Substitutions in a helical minibinder against a Spirosomataceae cytochrome C

The starting design was a 65-residue minibinder with two helices joined by a short loop, modelled against cytochrome C from Spirosomataceae. What is described here as a structure or an effect on binding was computed, and none of it was measured.

Target sequence: MNKYLKVPVLVLSALFLLSSCQSAEQIKLEQYYIGGKVIYEQNCANCHQKDGKGLQNLYPPLAGSDYLQNKAQVIRVIKNGLTGAIKVNGKIYNQPMPANSQLQNLDIAEVVTYIYNEWANEKEITTVEEVEKALKQP

Starting binder sequence: LILLHIEHIEMRKKIRDFFHEKRERARKRGGSEEEREELLEEEQKMLLKLDKIFKILEIIYILLN

The binder's first helix made mostly polar contacts: Arg12 and Arg16 paired with target Glu30, Arg27 hydrogen-bonded to target Gln42, and His20 rested on target Ile34. The second helix ran along the target. Near the loop, its Glu33 and Arg36 lay against target Leu106. In the middle, Leu40 and Glu43 met target Gln31, while Gln44, Leu47 and Leu48 gathered around target Ile27. Farther along, Lys52 and Lys55 touched target Phe16, and Leu63 reached target Val9.

Candidate 1 carried p.Glu33Leu, and the predicted effect was positive. The glutamate, early in the second helix, had lain against target Asn105 and Leu106 and hydrogen-bonded to the latter's backbone. Leucine gave up that bond but contacted both Leu106 and Val128 of the target. A nonpolar side chain probably suited this greasy patch better than a carboxylate, which is costly to pull out of water. This became the running best.

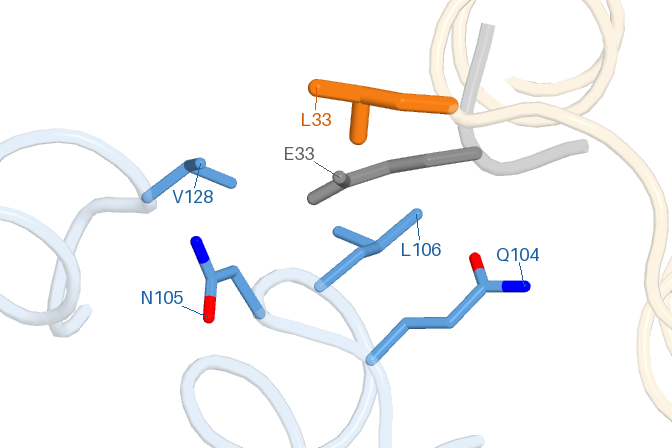
The p.Glu33Leu site with target Gln104, Asn105, Leu106 and Val128; close-ups show the old side chain in gray, the new one in orange and target residues in blue. These views use one predicted model apiece and draw its polar contacts as dashes; a bond that most other predictions lack is treated as absent in the text.

Candidate 2, p.Arg36Met, was inferior to the running best by the score. One turn beyond position 33, the arginine had done three jobs on the target: a hydrogen bond to Gln104, packing against Leu106 and a salt bridge with Asp107. Methionine only grazed Leu106. Binder Arg27 picked up salt bridges to target Asp107 and Glu110 while releasing Gln42, but that apparently did not cover the loss.

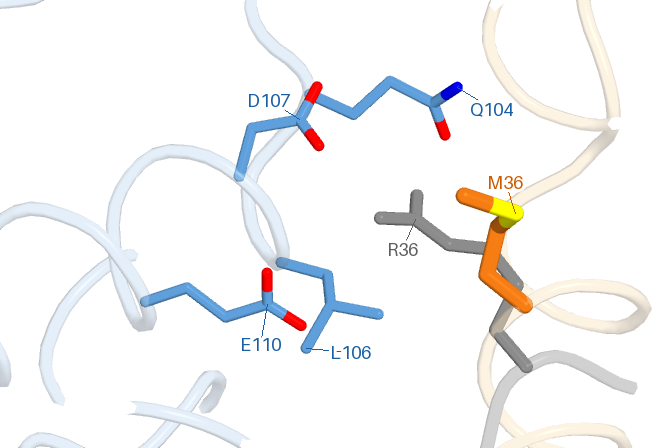
Substitution p.Arg36Met beside target Gln104, Leu106, Asp107 and Glu110.

Candidate 3 introduced p.Arg36Val, which was expected to reduce affinity sharply. The complex could not be placed reliably, so there were no new contacts to read. Valine is short, uncharged and a mediocre helix former, and it presumably could not replace the arginine's polar interactions.

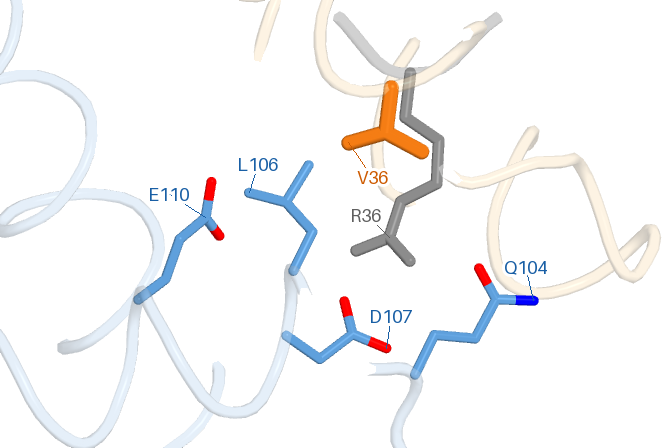
Substitution p.Arg36Val with target Gln104, Leu106, Asp107 and Glu110.

Candidate 4 combined p.Leu40Asn and p.Lys55Arg, and computed binding went far down. Asn40 kept the leucine's packing and backbone hydrogen bond with target Gln31 but no longer reached target Leu106. At position 55, contact moved from target Phe16 to Leu17. Losing nonpolar cover in the middle of the interface was a plausible cause, although neither substitution was tried alone.

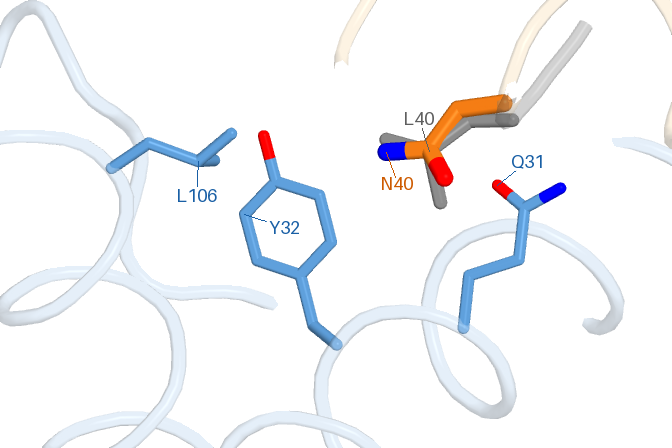
Substitution p.Leu40Asn near target Gln31, Tyr32 and Leu106.

Candidate 5 had p.Arg36Asn, with a negative predicted effect. Asparagine preserved the hydrogen bond to target Gln104 but lost the packing on Leu106 and the salt bridge with Asp107. Binder Arg27 again paired with target Asp107 and let go of Gln42. One hydrogen bond seemed an inadequate replacement for arginine's combination of reach and charge.

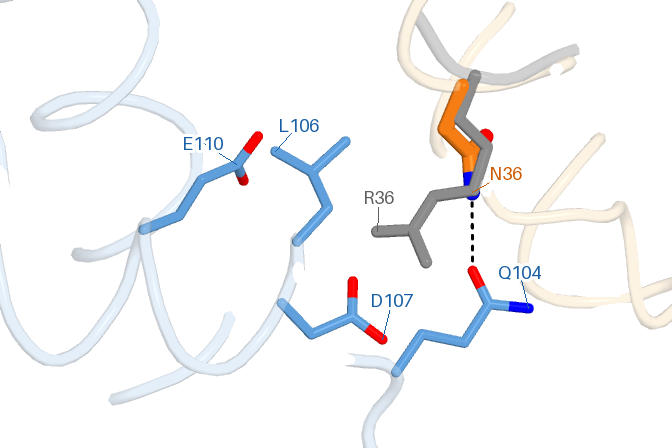
Substitution p.Arg36Asn among target Gln104, Leu106, Asp107 and Glu110.

Candidate 6, with p.Glu24Val in the first helix, was expected to reduce affinity. In the running best, the glutamate had leaned on target Val38. The shorter, branched valine found no lasting partner, and binder Arg27 slipped off target Ile39. Added hydrophobicity probably offered little when the side chain could not reach the surface.

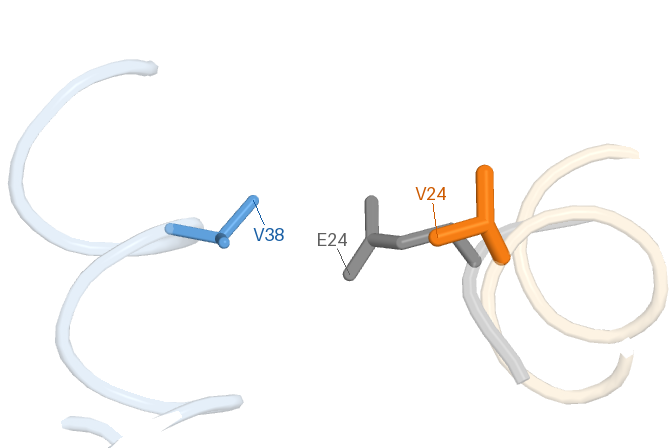
Substitution p.Glu24Val and target Val38.

Candidate 7 made the substitution p.Arg27Pro, and computed binding went down. Near the end of the first helix, the arginine had lain against target Ile39 and Asp107 and hydrogen-bonded to Gln42. Proline kept none of this, and binder His20 and Glu24 also lost their contacts. Because proline lacks a backbone NH, a disturbed helix may have added to the cost of the missing side chain.

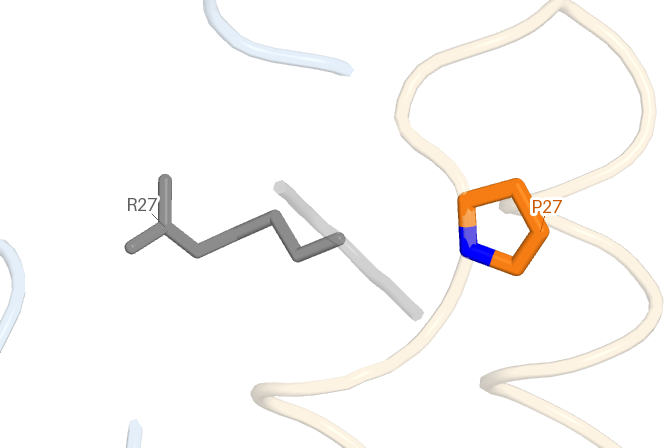
Substitution p.Arg27Pro, with the old binder laid onto the new pose and no target residue near enough to draw.

Candidate 8 paired p.Leu33Trp with p.Leu40Gln and was inferior by the score. Trp33 retained target Leu106 and Val128 and added packing and a backbone hydrogen bond with Gln104. Gln40 stayed on target Gln31 and hydrogen-bonded to Glu110, but left Leu106, as did binder Arg36. As in candidate 4, a polar residue at position 40 coincided with thinner cover of that target leucine, though the tryptophan's share could not be separated.

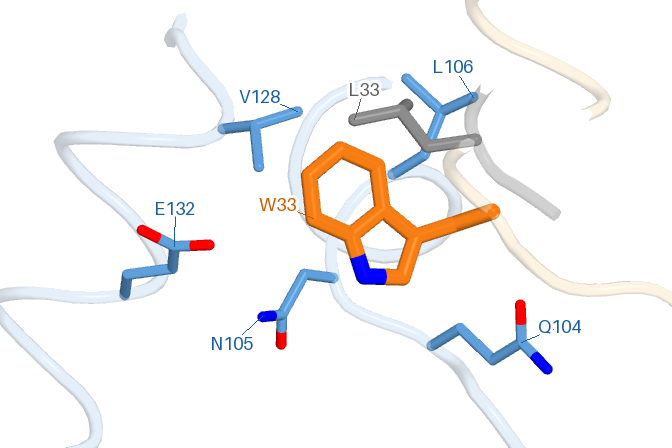
Substitution p.Leu33Trp with target Gln104, Asn105, Leu106, Val128 and Glu132.

Candidate 9 placed p.Gly30Phe in the loop, and the predicted effect was about neutral. Glycine had only skimmed target Gln104, and the much larger phenylalanine merely brushed Gln102 and Gln104. The ring appeared to find nowhere to bury itself at this polar edge, and the running best stood.

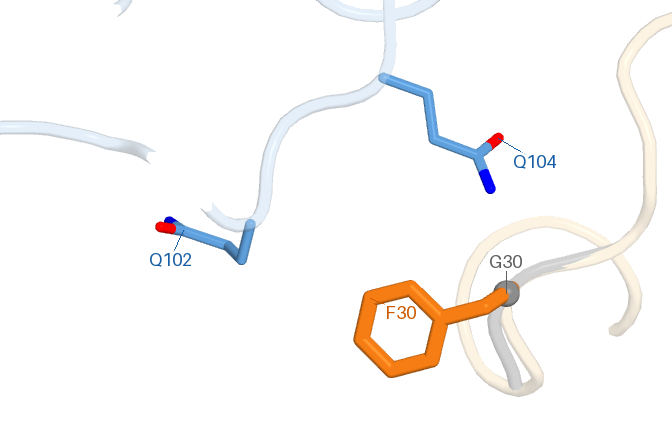
Substitution p.Gly30Phe near target Gln102 and Gln104.

Candidate 10 carried p.Leu33Phe and p.Glu43Pro, and the predicted effect was strongly negative. No trustworthy arrangement of the complex emerged. Leu33 had covered target Leu106 and Val128, while Glu43 had packed against and hydrogen-bonded to target Gln31. A proline in the middle of the main binding helix was the likelier culprit, but the phenylalanine could not be cleared.

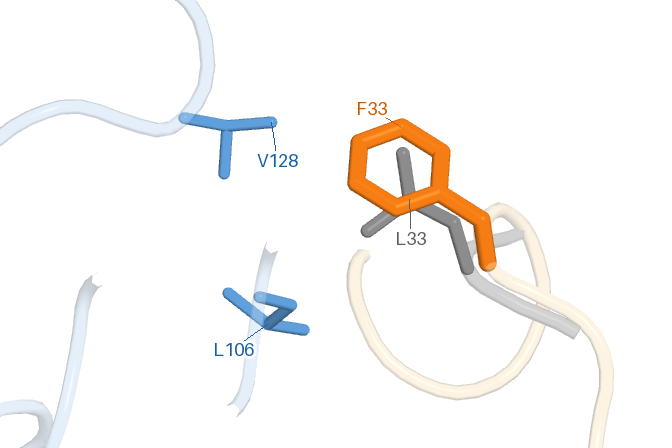
Substitution p.Leu33Phe with target Leu106 and Val128.

Candidate 11 joined p.Arg36Leu to p.Gln44Glu, and computed binding fell steeply. Here too the docking was too uncertain to interpret. Leucine could not supply the arginine's polar bonds to target Gln104 and Asp107. Glutamate put a charge where Gln44 had touched target Ile27 and hydrogen-bonded to Gln31. Either substitution, or both, could have been responsible.

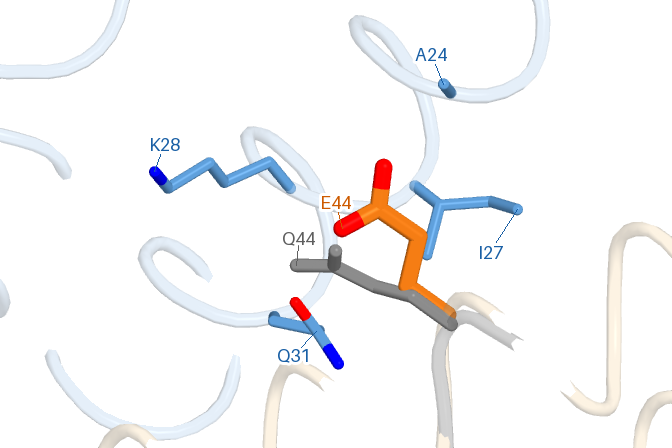
Substitution p.Gln44Glu, with the variant laid onto the earlier design's pose, beside target Ala24, Ile27, Lys28 and Gln31.

Candidate 12, bearing p.Arg12Trp and p.Glu24Leu, was about level with the running best by the score. Position 12 traded its salt bridge with target Glu30 for packing against Gln22 and Ile27. Leu24 kept the contact with target Val38 that valine had lost, consistent with a need for reach. The two effects may have been small or may have cancelled, and neither substitution was kept.

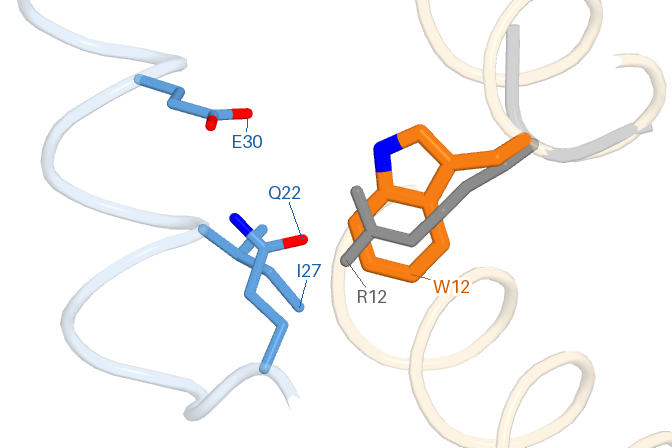
Substitution p.Arg12Trp, with the old binder laid onto the new pose, near target Gln22, Ile27 and Glu30.

Candidate 13 had p.Arg23Gln, which was expected to leave affinity much as it was. This first-helix arginine had made only glancing contact with target Gln31, and glutamine made no persistent contact at all. There seemed to be little direct interaction to lose, and the running best was unchanged.

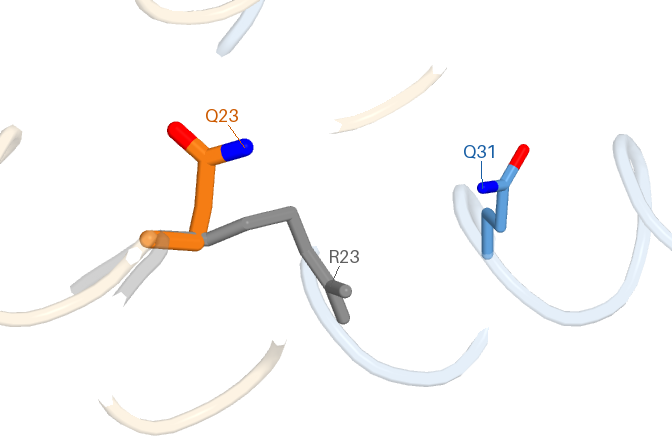
Substitution p.Arg23Gln and target Gln31.

Candidate 14 carried p.Arg23Lys, and computed binding went up. The contacts did not explain why. Lysine, like glutamine, had no stable partner on the target, and binder His20 and Glu24 lost their packing. Binder Gln44 switched its hydrogen bond from target Gln31 to the backbone of Ala24, but that had also happened in neutral and inferior candidates. Lys23 joined Leu33 in the running best.

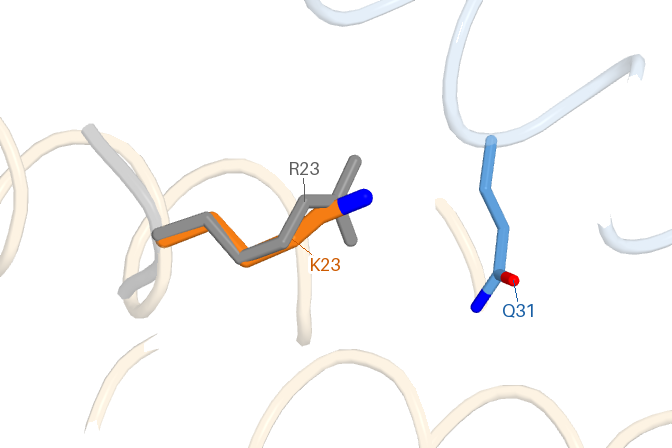
Substitution p.Arg23Lys and target Gln31.

Candidate 15 brought together p.Glu37Leu and p.Gln44Tyr, both in the second helix, and was expected to enhance affinity. Glu37 had hardly reached target Val128, whereas leucine settled against Leu106. Tyr44 gave up the glutamine's bond to the target Ala24 backbone and spread across Ala24, Ile27 and Lys28. Binder Leu40 also gained target Tyr32, binder Glu41 formed a salt bridge with target Lys28, and binder Asp51 hydrogen-bonded to target Ser23. Broader nonpolar contact probably seated the helix better, though the credit could not be divided. Both substitutions were carried forward.

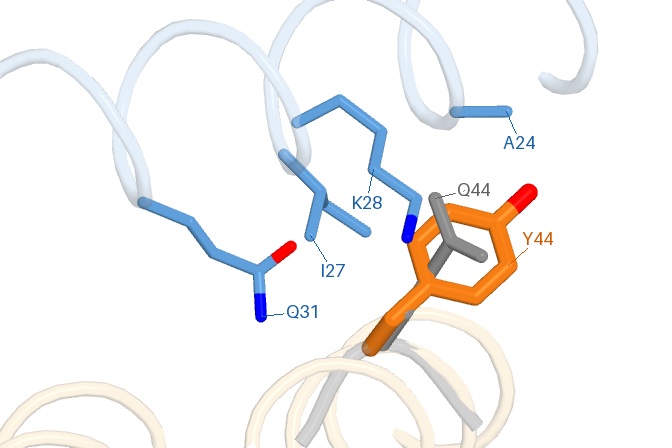
Substitution p.Gln44Tyr with target Ala24, Ile27, Lys28 and Gln31.

Candidate 16, p.Tyr44Ile, was far inferior to the new running best by the score. Of the tyrosine's three target partners, isoleucine kept only Ile27. The binder shifted, and its Glu41 and Asp51 lost their bonds to target Lys28 and Ser23. This suggested that hydrophobicity alone was insufficient here, and that the ring's length and flat face helped hold the helix in position.

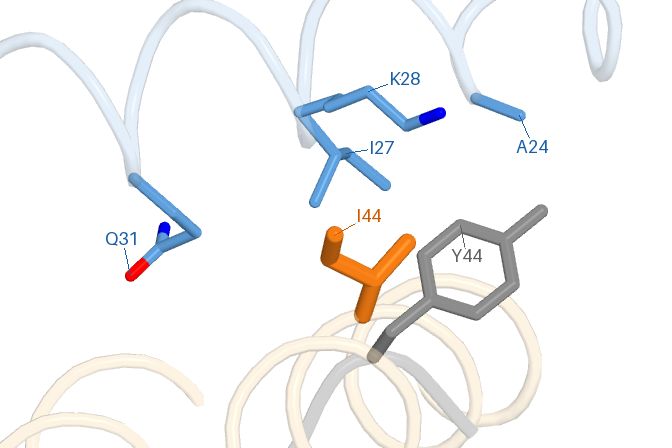
Substitution p.Tyr44Ile with target Ala24, Ile27, Lys28 and Gln31.

Candidate 17 combined p.Gly30Asn with p.Arg36Tyr and was expected to reduce affinity greatly. Asn30 lost the glycine's faint contact with target Gln104. Tyr36 packed against target Leu106 and Glu110 and hydrogen-bonded to Glu110, but the arginine's links to Gln104 and Asp107 were gone. Binder Gly31 also released target Gln104, and binder Leu33 left target Val128. The result fitted the earlier losses at position 36, although the loop substitution may have contributed.

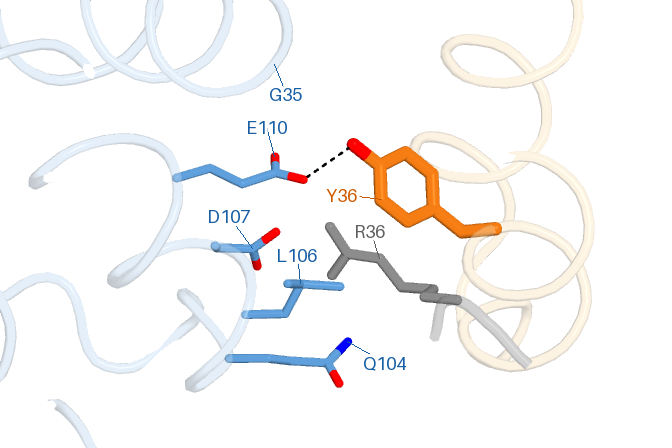
Substitution p.Arg36Tyr among target Gly35, Gln104, Leu106, Asp107 and Glu110.

Candidate 18 introduced p.Lys55Asp, and computed binding hardly moved. In the running best, the lysine had hydrogen-bonded to target Ser19. Aspartate rested against target Phe16 instead, and binder Asp51 added packing on target Ser23. Tolerance of a charge reversal suggested that this outlying position mattered little, and the lysine stayed.

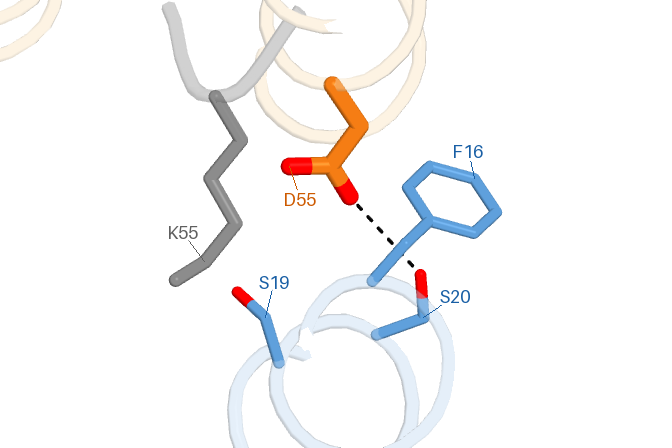
Substitution p.Lys55Asp near target Phe16, Ser19 and Ser20.

The best design overall was candidate 15, carrying p.Arg23Lys, p.Glu33Leu, p.Glu37Leu and p.Gln44Tyr. It was far superior to the start by the score, and its interface was predicted with confidence.

Final binder sequence: LILLHIEHIEMRKKIRDFFHEKKERARKRGGSLEERLELLEEEYKMLLKLDKIFKILEIIYILLN

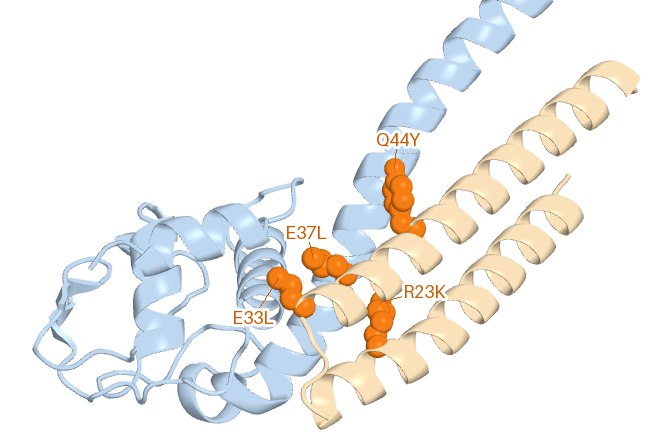
The whole final complex, with the target in pale blue, the binder in pale orange and side chains that differ from the start as orange spheres.

The predictions favored a binder whose second helix covered two nonpolar patches. Around target Leu106 and Val128, that meant leucine at position 33, supported by leucines at 37 and 40, although those two were changed only in pairs. Around target Ala24, Ile27 and Lys28, it meant a broad side chain such as tyrosine at 44, alongside Leu47 and Leu48.

They also favored long, positively charged side chains beside those patches. Binder Arg36 reached target Gln104, Leu106 and Asp107 at once, and every candidate lacking it fared worse. Binder Arg27 spanned target Ile39, Gln42 and Asp107. Binder Arg16, Glu41, Glu43 and Asp51 supplied further polar links to target Glu30, Lys28, Gln31 and Ser23, respectively, but their individual worth was not isolated. Lysine was preferred at binder position 23 for no visible reason, while positions 30 and 55 each tolerated a very different residue.

On the same computed evidence, the things to avoid in the binder were uncharged replacements for Arg36, short branched side chains at 24 or 44 and, more tentatively, polar residues at 40 and proline within either helix.